How do you get a small protein to grip a greasy helical surface that has positive charges around it? That was the problem posed by this site on a DUF3703 domain-containing protein from Pseudomonadota, where leucines, valines and a tryptophan lie among small residues and arginines. The structures and outcomes below all came from computation, so treat them as plausible predictions that have not been checked by measurement.

Target sequence: MTMTQSPQSRQRAAYDYLLQRWRTSVDAPTEQRWRYLEAAHVVGQNRLGLHWRAHWQMLRFARQLGDAPEARGQWARLGLTLVGHLVRRLPQGNIGRASVPALRPMVPSVAVRACITEAMQATQPPGTPGASEMSQIDL

Starting minibinder, 68 residues: SIEEYIELFIQGILAAIMLKEILKSPDPKIKQKAIDIVENFLLAAEKNFEEGAKDFEKLLKLYIEFKQ

A model of the two together, with the target as the first chain:
Amino acid sequence: MTMTQSPQSRQRAAYDYLLQRWRTSVDAPTEQRWRYLEAAHVVGQNRLGLHWRAHWQMLRFARQLGDAPEARGQWARLGLTLVGHLVRRLPQGNIGRASVPALRPMVPSVAVRACITEAMQATQPPGTPGASEMSQIDL
Amino acid sequence: SIEEYIELFIQGILAAIMLKEILKSPDPKIKQKAIDIVENFLLAAEKNFEEGAKDFEKLLKLYIEFKQ
Repeated sequence: MTMTQSPQSRQRAAYDYLLQRWRTSVDAPTEQRWRYLEAAHVVGQNRLGLHWRAHWQMLRFARQLGDAPEARGQWARLGLTLVGHLVRRLPQGNIGRASVPALRPMVPSVAVRACITEAMQATQPPGTPGASEMSQIDL
Repeated sequence: SIEEYIELFIQGILAAIMLKEILKSPDPKIKQKAIDIVENFLLAAEKNFEEGAKDFEKLLKLYIEFKQ
């Protein structure tokens, strides 16, 4: 039986997947680990709780790496995110890194979009016959 | 400096609290003024701490007037 998901449930599932991939990818290159966090920020940006949590994880990761400029930027963004949601200034596609202006809309890189696609595919509800998951199983 | 970034974090929290309270007002003029100040704060604060602090002070002044 197909389970119909709301857009918010679909978003939350992809978001949680991306944070889990960041958390568990300890042996991956640092840049790939950043791509998962950046993708989570893009996916969760329009919901305050998801958006703020993404910045918190970015702060944690920056501190683990000893990246002081990034960590300082993430401290600022933890406070500014609250304000941004209240005035509804949430620039689409922004990856949330300290090196990117916080209010700039952008098209995420190919690498970030690949992470988002991975998350959407991995968390896609089991579909009706003909869904991509059924095709992959059939070989 | 790190002190400025932590102060900015605190300013952001306080700005959000003050704006949320002002947004409960039925007066559209004060709400729009508060929104404009907070948008300027948001734009300035990541680029220039001193300019962001000026916008934060404007919001604080408006909030004090609102509570009167």

The binder met the target with two helices. Each mutant was built on, and compared with, the best design up to that point, which I call the baseline.

Y5K replaced binder Tyr5, which lay against target Arg72 from the first helix. The mutation was predicted to weaken binding and was dropped. The binder took up a different pose, with Lys5 against target Trp75 and near target Arg63. Losing the ring and bringing a positive charge toward arginines may both have hurt.

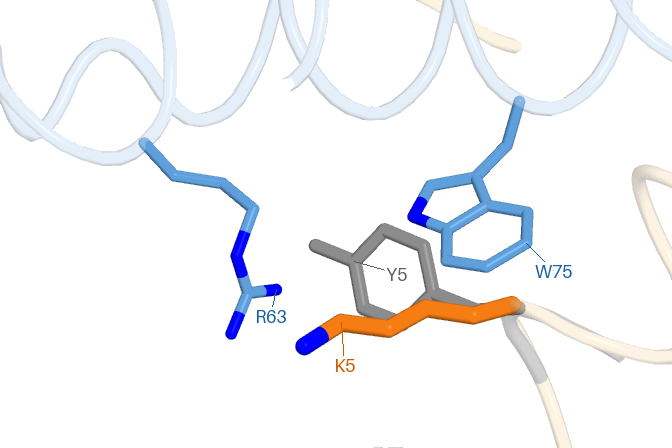
Y5K with target Arg63 and Trp75, the old binder overlaid on the new pose; the old side chain is gray, the new one orange and target residues blue. The close-ups each come from a single predicted structure, whose polar contacts are dashed; a bond that most other predictions lack is treated as absent in the text.

Farther along that helix, L19Y changed a leucine resting on target Leu86. Here the mutation lowered predicted binding sharply, and Leu19 stayed. The model found no reliable placement for the binder, perhaps because a long, rigid ring with a hydroxyl could not fit where leucine had.

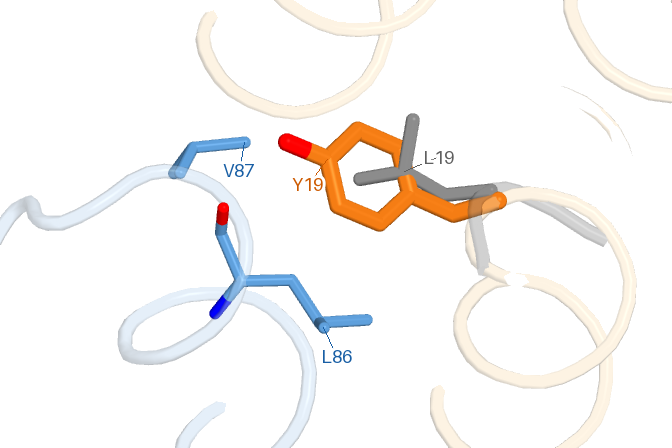
L19Y overlaid on the baseline pose, with target Leu86 and Val87.

L42Y made the same swap in the second helix, where binder Leu42 touched target Leu80, Val83 and Leu103. Introducing it greatly decreased the computed affinity, so it was discarded. No dependable complex emerged. The leucine sat in a hydrophobic cluster that probably had little spare room.

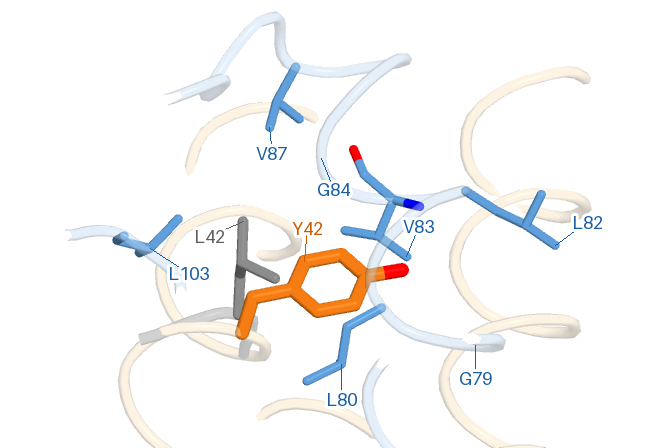
L42Y overlaid on the baseline pose, with target residues including Leu80, Val83 and Leu103.

Y5R went back to the tyrosine beside target Arg72. Its modelled consequence was much worse binding, and Tyr5 was retained. The binding mode became uncertain. With lysine and arginine both faring badly, a neutral ring seemed a better neighbour for the target's arginine than another cation.

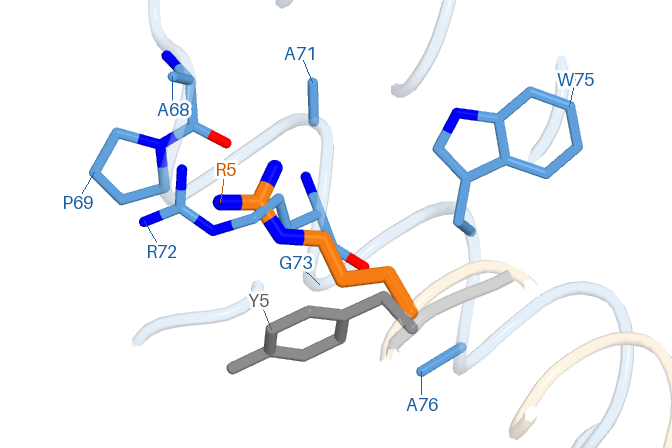
Y5R overlaid on the baseline pose, with target residues including Arg72, Gly73 and Trp75.

E39I removed a second-helix glutamate that touched target Val87 and Arg89 and formed a salt bridge with the latter. Predicted binding went up, and this became the baseline. Ile39 lay against both residues without the charge pair. An exposed salt bridge often gains little over contact with water, so covering valine and the nonpolar stem of arginine may have been worth more.

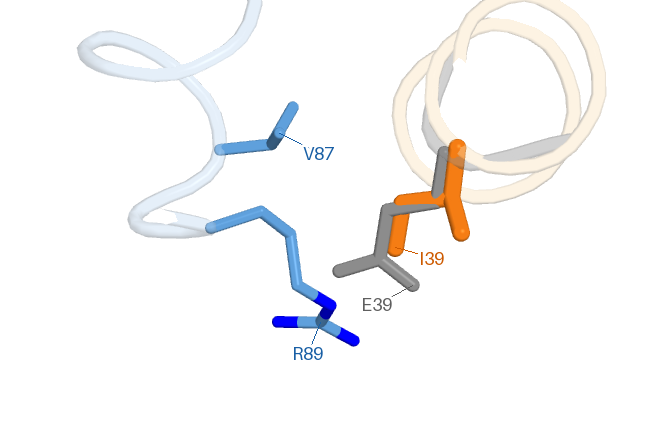
E39I with target Val87 and Arg89.

S1D altered the binder's N-terminal serine, which only grazed target Arg72. It had essentially no effect on predicted binding and was not kept. Asp1 also just brushed the arginine, suggesting that an opposite charge on the chain end was too loosely placed to help.

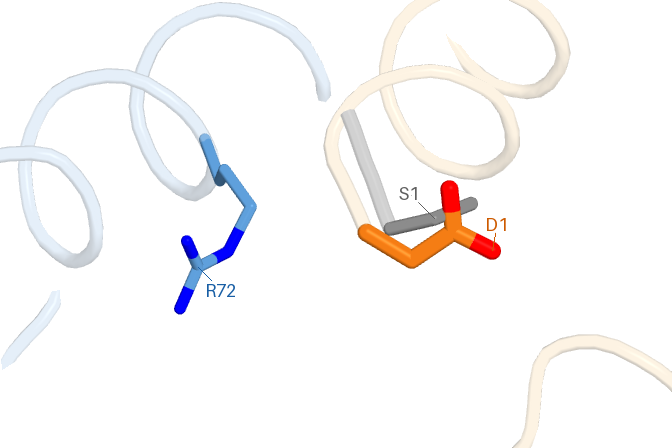
S1D with target Arg72.

K20A shortened a first-helix lysine that leaned on target Leu86. Here the mutation raised computed binding, making E39I/K20A the baseline. Ala20 hardly reached Leu86, while binder Tyr5 picked up target Gly73. Removing a charge from beside a hydrophobic patch could have helped, as could alanine's preference for helices.

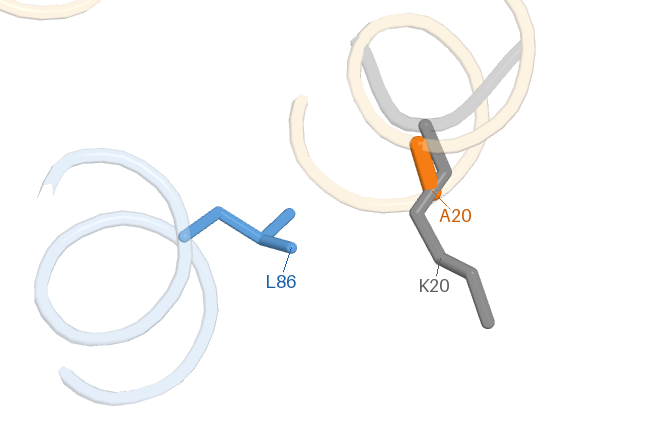
K20A with target Leu86.

I6V took a carbon off binder Ile6, a first-helix neighbour of target Trp75. Introducing it decreased the expected affinity, and Ile6 stayed. Val6 made no lasting contact with the target, and binder Tyr5 lost target Gly73, although binder Glu46 gained target Pro101. Isoleucine's extra reach was apparently needed to meet the indole ring.

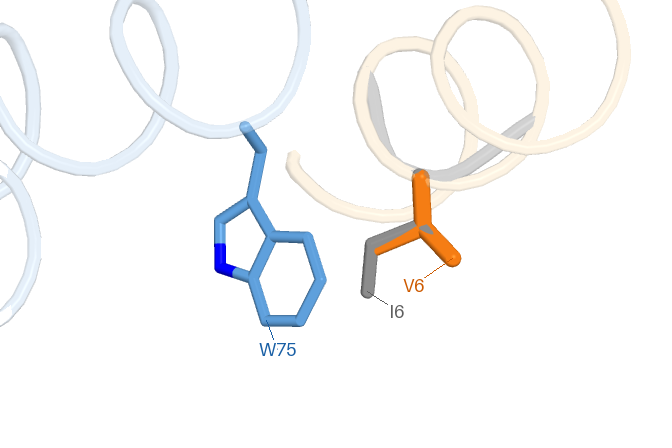
I6V with target Trp75.

K31R exchanged one positive side chain for another at a second-helix position with no persistent target contact. The predicted consequence was far worse binding, so the baseline stood. Arg31 did not engage the target either. Binder Tyr5 again lost target Gly73 and binder Glu46 gained target Pro101, but these contacts do not explain so large a drop.

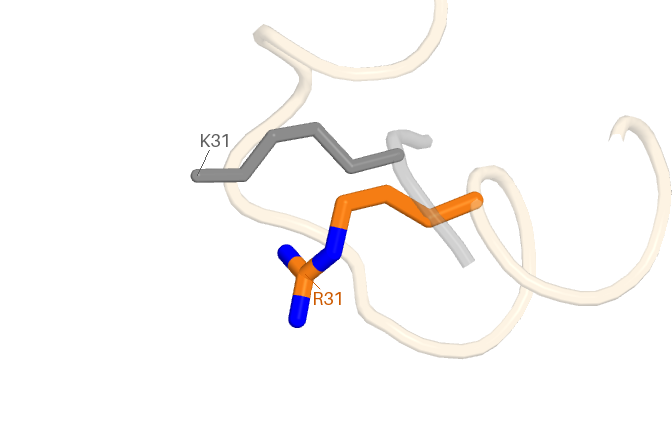
K31R, with no target residue close enough to draw.

V38Y enlarged binder Val38, which sat against target Val83 and Val87 from the second helix. Computed binding went down steeply, and the mutant was set aside. The binder could no longer be placed with confidence, likely because the ring was too bulky for the space beside those valines.

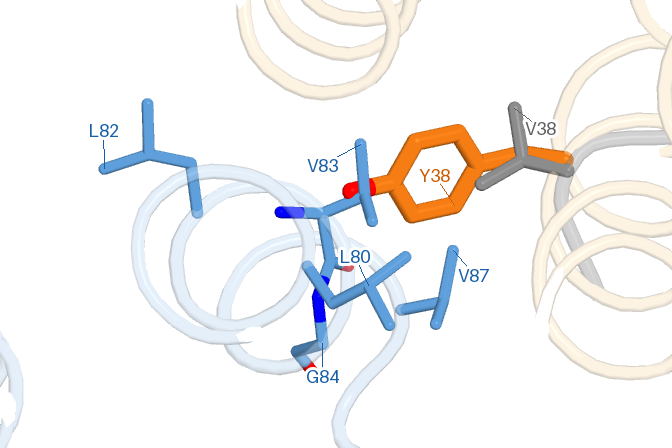
V38Y overlaid on the baseline pose, with target residues including Val83, Gly84 and Val87.

A16D put a charge in the first helix where Ala16 touched target Leu82. It weakened predicted binding severely and was rejected. Asp16 still met Leu82, but the binder shifted. Its Ile2, Tyr5 and Ile6 lost target Arg72, Gly73 and Trp75, respectively, while its Leu8, Leu19 and Leu23 gained target Trp75, Val83 and Leu86. The cost of stripping water from a carboxylate on a nonpolar surface probably outweighed those gains.

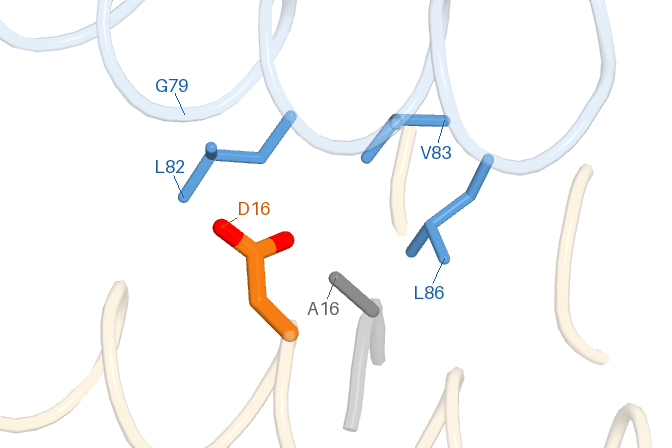
A16D with target Gly79, Leu82, Val83 and Leu86.

F9I removed the ring of binder Phe9, which nestled against target Trp75 and Leu78. Here the change lowered modelled binding by a wide margin, and Phe9 remained. There was no trustworthy pose to inspect, but isoleucine presumably could not replace a broad aromatic face next to tryptophan.

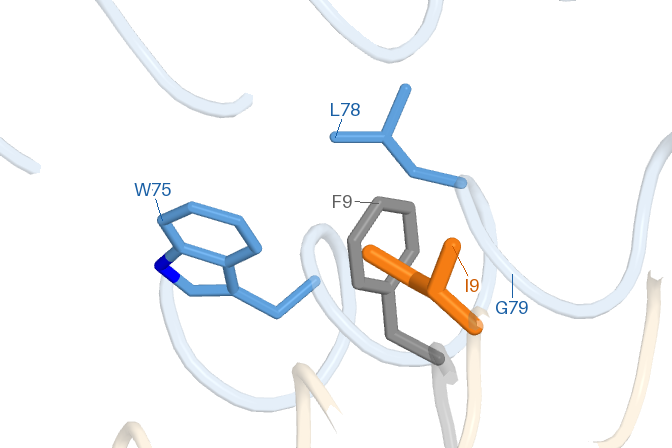
F9I with target Trp75, Leu78 and Gly79.

V38A trimmed the binder valine facing target Val83 and Val87. Introducing it increased the predicted affinity, and the baseline became E39I/K20A/V38A. Ala38 only skimmed those valines, yet binder Leu23 now met target Leu86, and binder Leu42 recovered its contact with target Leu103. Together with the tyrosine result, this suggested that a small residue here let the surrounding side chains settle onto the target.

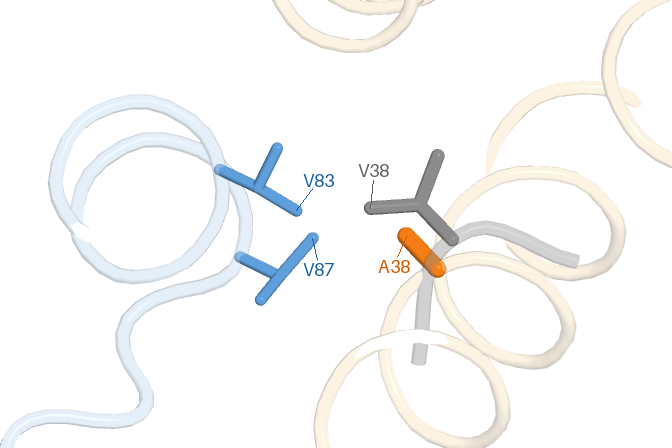
V38A with target Val83 and Val87.

L8V shortened a first-helix leucine lying on target Ala76. Its computed consequence was improved binding, and it joined the baseline. Val8 touched both Ala76 and Leu80 of the target. Binder Glu46 also reached Ala76, while binder Ile39 lost target Val87. A compact side chain may have allowed closer seating at this end of the site.

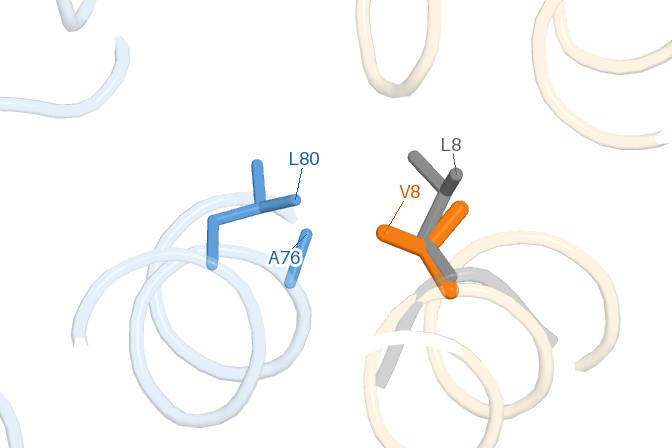
L8V with target Ala76 and Leu80.

A16S added a hydroxyl to the binder alanine next to target Leu82. Predicted binding stayed about where it was, so Ala16 was kept. Ser16 preserved the contact, and its small, uncharged side chain seemed tolerable where aspartate had not been.

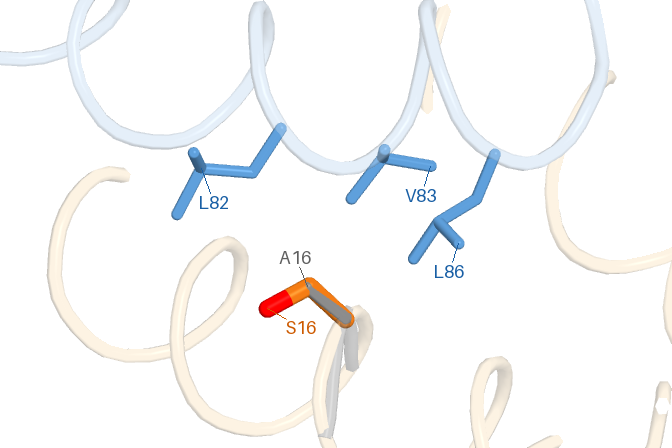
A16S with target Leu82, Val83 and Leu86.

V8M lengthened the newly installed valine, which contacted target Ala76 and Leu80. It weakened modelled binding, and Val8 stayed. Met8 held Ala76 but not Leu80. Binder Glu46 no longer nestled against target Ala76 and Arg77, and binder Tyr5 lost target Gly73. New contacts from binder Ala20, Phe41 and Glu46 to target Leu86, Val83 and Pro101, respectively, did not compensate. Like leucine, methionine was probably too long for the closest fit.

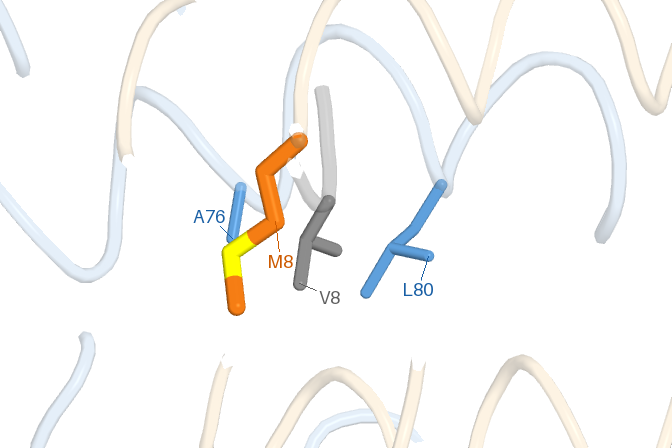
V8M with target Ala76 and Leu80.

A16G deleted the methyl group through which binder Ala16 met target Leu82. Here the mutation lowered expected binding drastically and was not adopted. The binder moved to another pose, with Gly16 only glancing off target Leu80 and Val83. Unlike alanine or serine, glycine offered no side chain to Leu82, and it may also have loosened the helix.

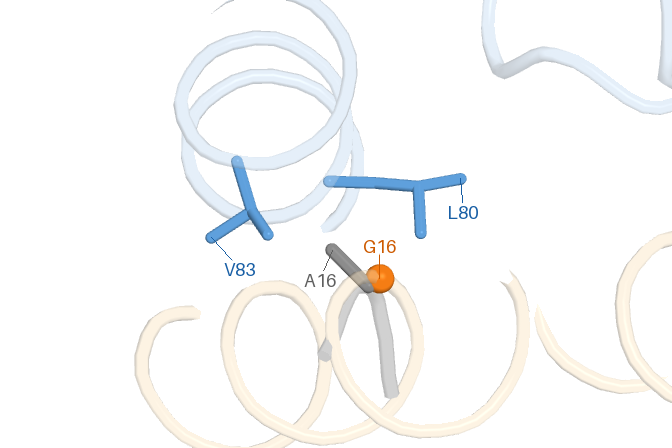
A16G with target Leu80 and Val83, the old binder overlaid on the new pose.

The best design overall was L8V/K20A/V38A/E39I, which was predicted to bind far better than the starting binder and had a confidently modelled interface.

Final sequence: SIEEYIEVFIQGILAAIMLAEILKSPDPKIKQKAIDIAINFLLAAEKNFEEGAKDFEKLLKLYIEFKQ

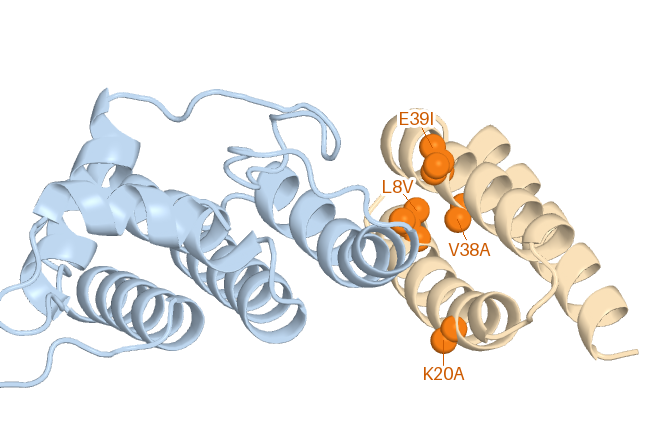
The whole final complex, with the target pale blue, the binder pale orange and the side chains changed by L8V/K20A/V38A/E39I as orange spheres.

For anyone designing against this site, the predictions favored a mostly nonpolar face with carefully matched side-chain sizes. On the binder's first helix, that meant aromatic Tyr5 against target Arg72 and Gly73, aromatic Phe9 against target Trp75 and Leu78, Ile6 long enough to reach Trp75, and Leu19 and Leu23 over target Leu86. On the second helix, Leu42 fitted among target Leu80, Val83 and Leu103, and nonpolar Ile39 was preferred to glutamate beside target Arg89. Binder Phe41 and Ala45 also covered target Leu80, Ile35 met target Val87, Leu43 met target Leu103, and Glu46 formed a salt bridge with target Arg77, though these positions were never varied.

Between the larger side chains, the predictions favored small ones: valine at binder position 8 and alanine at 16, 20 and 38, with serine tolerated at 16. They argued against positive charge at 5, aspartate or glycine at 16, tyrosine at 19, 38 or 42, longer chains at 8, trimming Ile6 or Phe9 and, for unclear reasons, arginine at 31.